The target was an Rrf2 family transcriptional regulator from Brucella intermedia. Its site was a largely hydrophobic surface of helices and loops, taking in the N-terminus and a few charged side chains.

Target sequence: MLTKKGKYGLKAMVHLAGVTDGQLVSASEIAEKHHIPRKFLDNIFTELRNAGFVLSRKGKGGGFCLARPANEIAIGNIIRALDGALAPIACASKTDYRPCDDCDEDECEVRQMMLDVREAIASVLDHRTLADSRALDIEHAPKSGNLLWD

Starting binder, a 70-residue helical minibinder: SPEAAERRQRMYERIYESLQAYLELLNALTADAARQLTPDDPEAIEPYETLRRAARRVQELKEVIARLMQ

All structures and binding effects here were computed rather than measured. Each variant made one substitution in the best binder so far, called the reference.

The first variant was p.Leu25Met in helix 1, where leucine lay against target Leu10, Leu125 and Ile138. With methionine, the binder was predicted to bind about as before, so the reference stood. The new side chain kept target Leu10 and Leu125 and traded Ile138 for Leu2 and Ile79, suggesting that this patch accepts either hydrophobic shape.

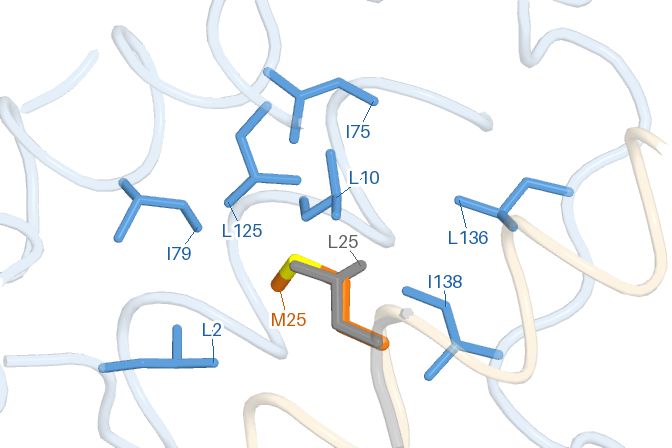
p.Leu25Met, with the old side chain gray, the new one orange and target residues, including Leu2, Leu10 and Leu125, blue. Throughout, dashed lines are the polar contacts of just the one model drawn; the text goes by what most predictions agree on, which may be fewer bonds.

In p.Gln20Glu, the outgoing glutamine hydrogen-bonded to the backbone of target Lys143. Predicted binding gave the advantage to the variant, which became the reference. Glu20 had no lasting partner on the target, while target Ile138 passed from binder Leu25 to Glu24. These contacts do not readily explain the gain.

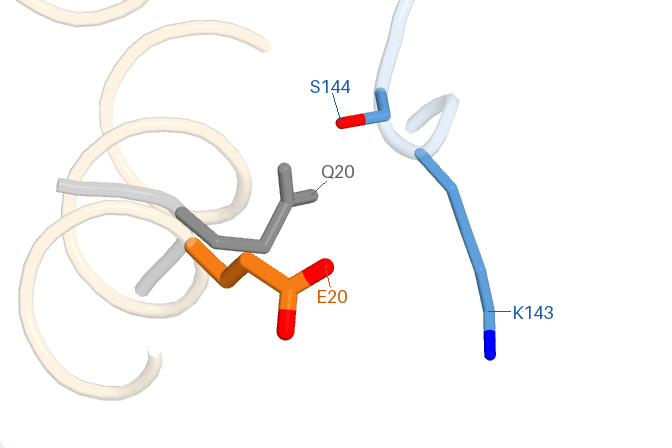
p.Gln20Glu beside target Lys143 and Ser144.

Next, p.Ala21Leu replaced an alanine touching target Leu2 and Lys7. It stabilized the modelled complex and was carried forward. Leu21 spread across target Leu2, Thr3 and Lys4, so the longer side chain probably buried more of the N-terminal segment.

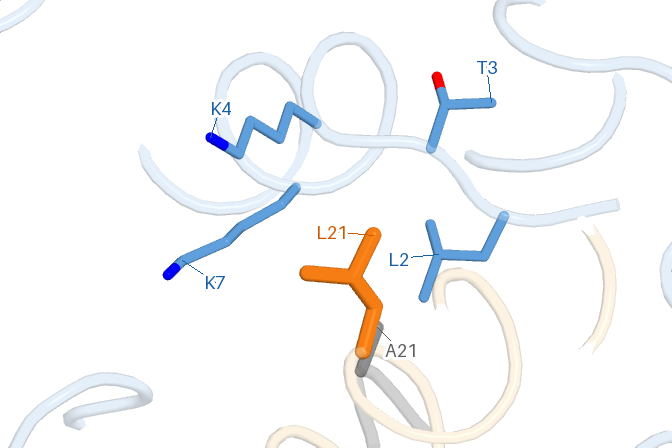
p.Ala21Leu with target Leu2, Thr3, Lys4 and Lys7.

The substitution p.Leu29Lys put a charge where leucine met target Ile75, Arg128 and Leu136. Expected binding went down, and leucine stayed. Lys29 hydrogen-bonded to target Ser133, but the binder shifted and its Asp32 lost a salt bridge to target Arg128. The new bond was probably poor compensation for that bridge and the leucine's nonpolar packing.

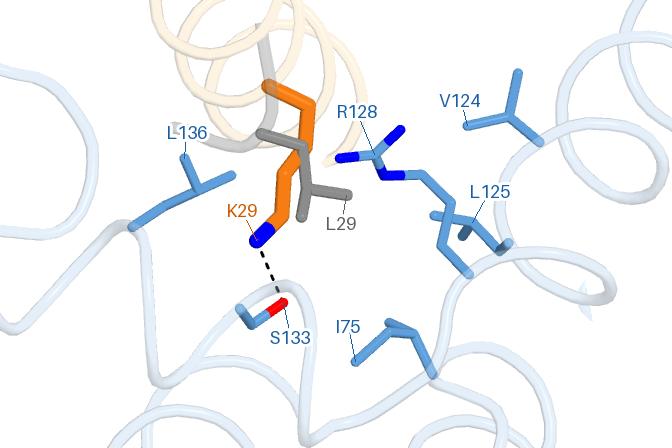
p.Leu29Lys among target Ile75, Arg128, Ser133 and Leu136.

With p.Arg8Gln, which removed an arginine salt-bridged to target Asp102 and Glu107, the binder was predicted to hold on about as well, and the reference was kept. Gln8 made no consistent contact. The bridges apparently added little, as is common for ion pairs competing with water.

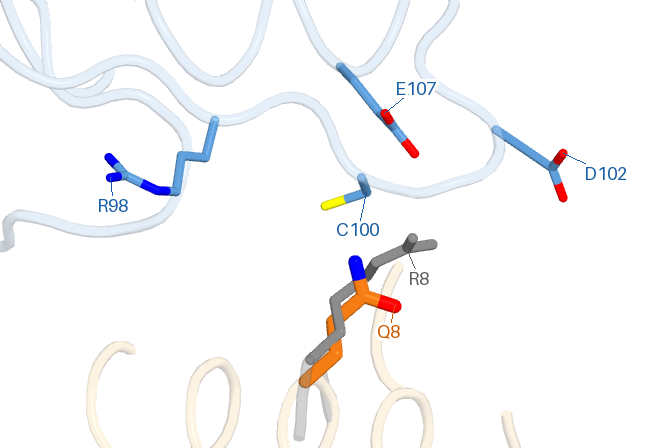
p.Arg8Gln near target Asp102 and Glu107.

On helix 2, p.Ala54Gly deleted a methyl group resting on target Ala120. The computed advantage went to the reference. Gly54 only grazed Ala120, and despite new contacts elsewhere, binder Val58 and Leu61 lost target Ile121 and Met114, respectively. Looser packing and glycine's poor helix propensity could both have contributed.

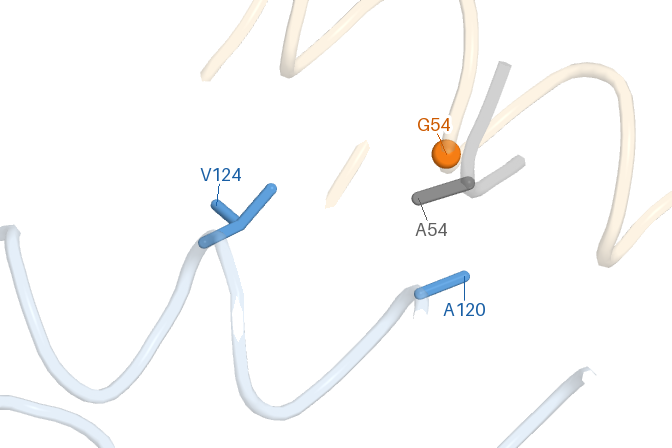
p.Ala54Gly opposite target Ala120 and Val124.

In p.Ser18Leu, the original serine touched target Met1 and hydrogen-bonded to the backbone of Leu2. The substitution strongly destabilized the predicted complex and was dropped. Leu18 reached target Met1, Leu2 and Pro88, but the hydrogen bond disappeared, and binder Val58 and Leu61 again lost target Ile121 and Met114. This spot seems to need a small polar group that can satisfy the target backbone.

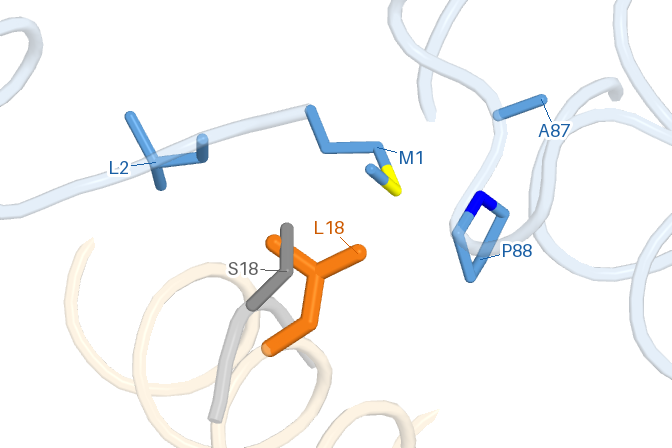
p.Ser18Leu with target Met1, Leu2 and Pro88.

The variant p.Ala28Val enlarged an alanine lying against target Leu136 and Ile138. Predicted binding stayed roughly put, and so did the reference. Val28 met target Asp137 and Ala141 instead, apparently an even exchange along that loop.

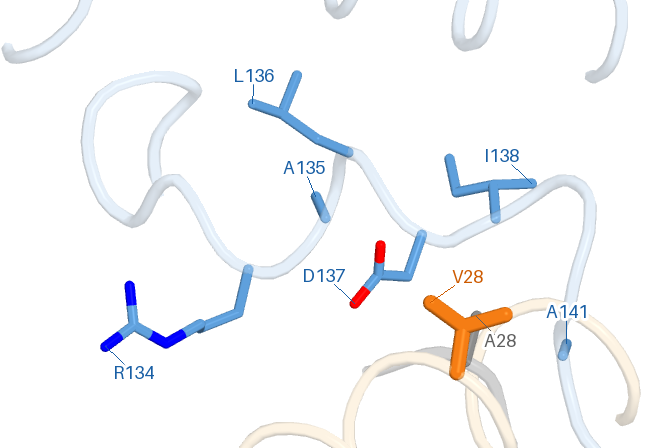
p.Ala28Val alongside target Leu136, Asp137, Ile138 and Ala141.

With p.Val58Leu, replacing a valine seated on target Ile121, the binder was expected to bind less tightly, so valine remained. Leu58 added target Val117, but binder Leu61 lost target Met114. The extra bulk may have disturbed how helix 2 lay on the target.

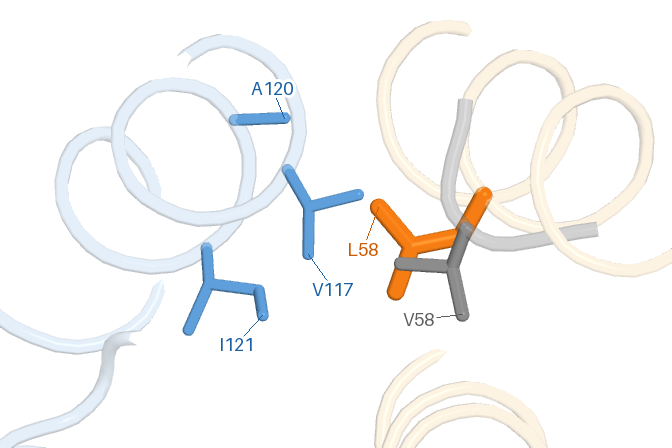
p.Val58Leu facing target Val117, Ala120 and Ile121.

The substitution p.Arg14Leu changed an arginine that only brushed target Met1. Modelled binding was essentially a tie, leaving the reference in place. Leu14 was just as marginal a neighbour of Met1, suggesting that this position has little say in the interface.

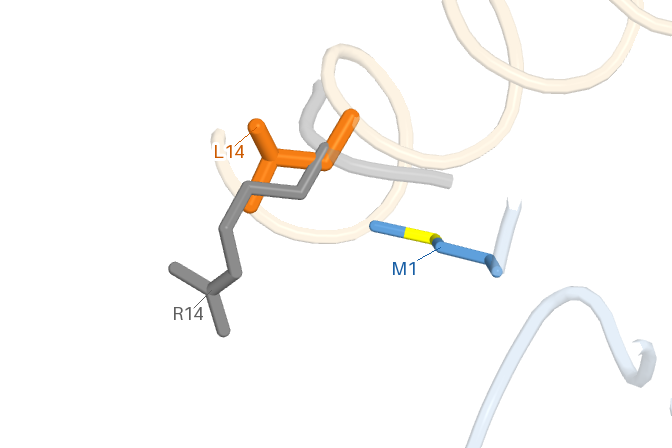
p.Arg14Leu near target Met1.

In p.Leu51Ser, the departing leucine leaned on target Val124 and Arg128. The change stabilized the computed complex, and this variant became the reference. Ser51 kept only Val124, which binder Leu26 now touched too. A smaller residue may have let the helices settle better, although that Leu26 contact had also appeared in weaker variants and cannot be the whole explanation.

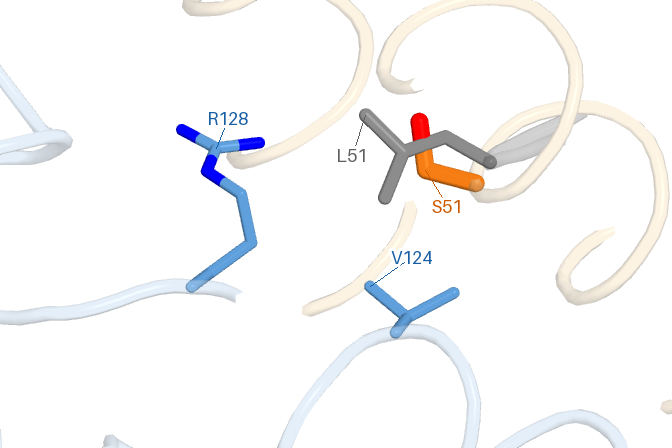
p.Leu51Ser with target Val124 and Arg128.

Then p.Val58Phe put an aromatic ring in place of the valine on target Ile121. Predicted binding fell sharply, and the variant was set aside. Phe58 touched target Val117 and Ile121, while binder Ile15, Tyr22 and Leu29 lost target Pro88, Leu125 and Ile75, respectively. Together with the leucine result, this suggests a tight space, where overfilling can loosen even the other helix.

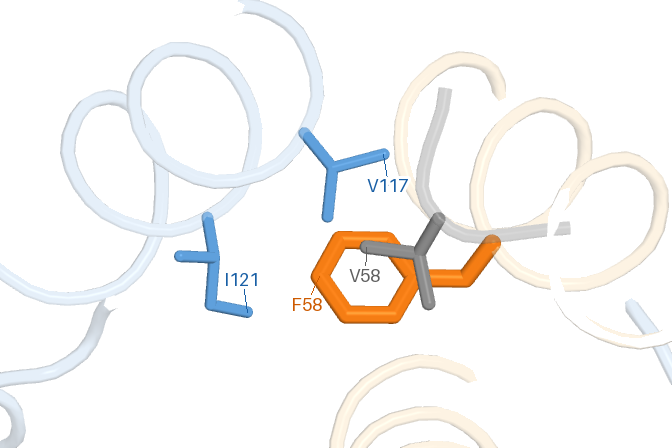
p.Val58Phe facing target Val117 and Ile121.

With p.Leu68Arg, at a leucine just within reach of target Val110, the binder was predicted to bind much as before, and the substitution was not kept. Arg68 contacted target Val110 and Asp106 and hydrogen-bonded to the latter's backbone. Pinning down a flexible side chain near the binder's end may have cost as much as it earned.

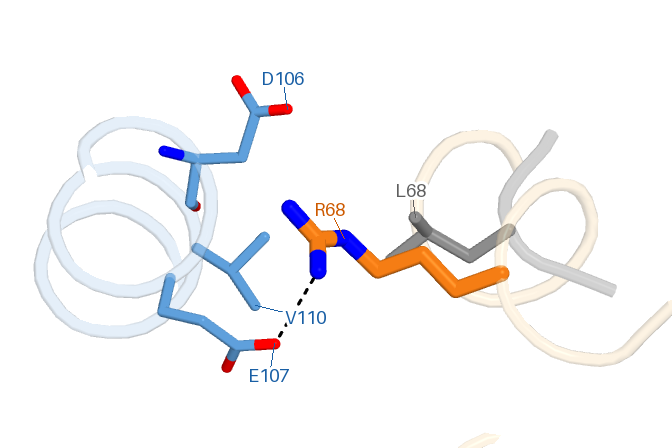
p.Leu68Arg beside target Asp106, Glu107 and Val110.

The variant p.Asp32Gln neutralized the aspartate salt-bridged to target Arg128. Against the reference, computed binding came out about level, so aspartate stayed. Gln32 hydrogen-bonded to target Arg128 and the backbone of Asp132, plausibly making up for the ion pair.

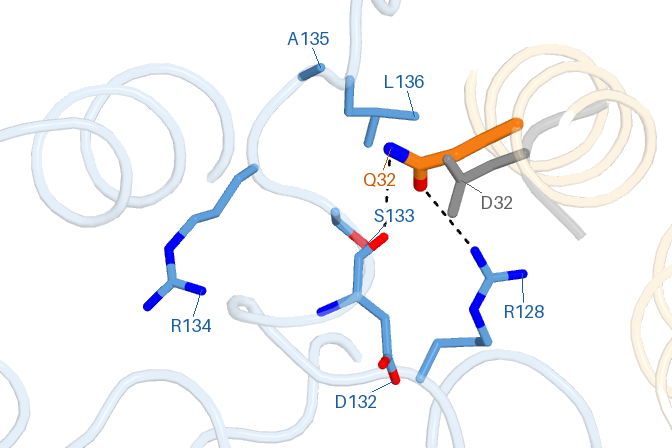
p.Asp32Gln with target residues including Arg128 and Asp132.

In p.Ile65Leu, the isoleucine had only glancing contact with target Val110 and Met114. The swap left the modelled complex about as stable, and the reference was retained. Leu65 sat more firmly on Val110, but such a conservative change at the edge of the site probably mattered little.

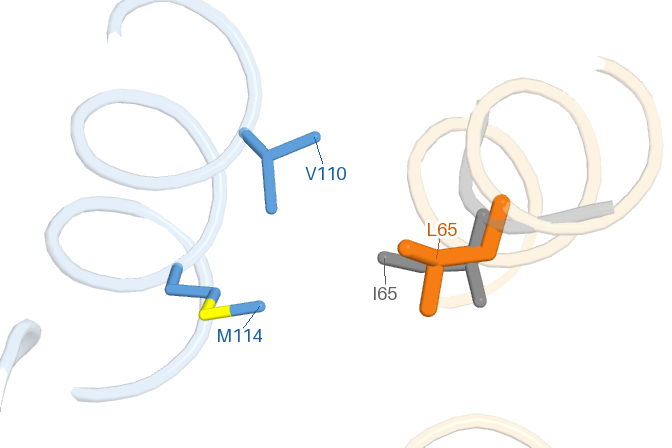
p.Ile65Leu near target Val110 and Met114.

The substitution p.Leu19Glu introduced an acid where leucine rested on target Pro88. Expected binding hardly moved, and the reference stood. Glu19 skimmed target Pro88, Val117 and Ile121, perhaps leaving its charge exposed enough to avoid a penalty.

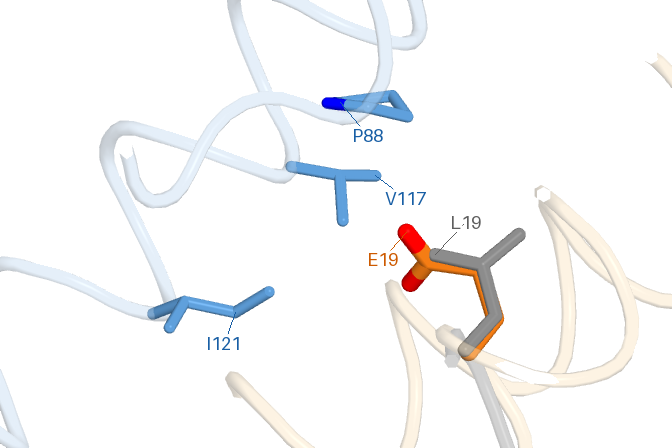
p.Leu19Glu with target Pro88, Val117 and Ile121.

The best design of the series combined p.Gln20Glu, p.Ala21Leu and p.Leu51Ser. It was predicted to bind far better than the starting design, with a confidently modelled interface.

Final sequence: SPEAAERRQRMYERIYESLELYLELLNALTADAARQLTPDDPEAIEPYETSRRAARRVQELKEVIARLMQ

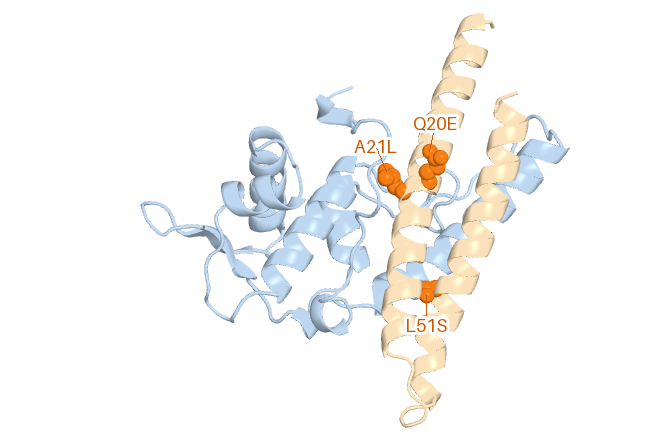
The final complex, with the target pale blue, the binder pale orange and the side chains that differ from the start as orange spheres.

For this target, the predictions favor a hydrophobic face across two helices, anchored by hydrogen bonds to the target's backbone. On helix 1, small, polar Ser18 bonded to target Leu2, and Tyr22 bonded to target Leu2 and Leu86 while its ring lay against Ile121 and Leu125. Tyr22 was never varied, so its importance is inferred from contacts alone. Around these anchors, the models favor leucine at binder position 21 to cover the target's N-terminal segment, leucine or methionine at 25, and leucine over lysine at 29. Glutamate beat glutamine at 20 for unclear reasons. Binder Glu24 and Asp32 paired with target Lys7 and Arg128, though glutamine served about as well at 32.

On helix 2, the predictions favor compact side chains: Ser51 against target Val124, Ala54 against target Ala120 and Val58 against target Ile121, with binder Leu61 and Val64 extending the nonpolar strip to target Met113. They argue against leucine at 18, extra bulk at 58, glycine at 54 and a positive charge at 29. The substitutions tried at binder positions 8, 14, 19, 28, 65 and 68 made little predicted difference, and extra contacts alone were a poor guide to a better design.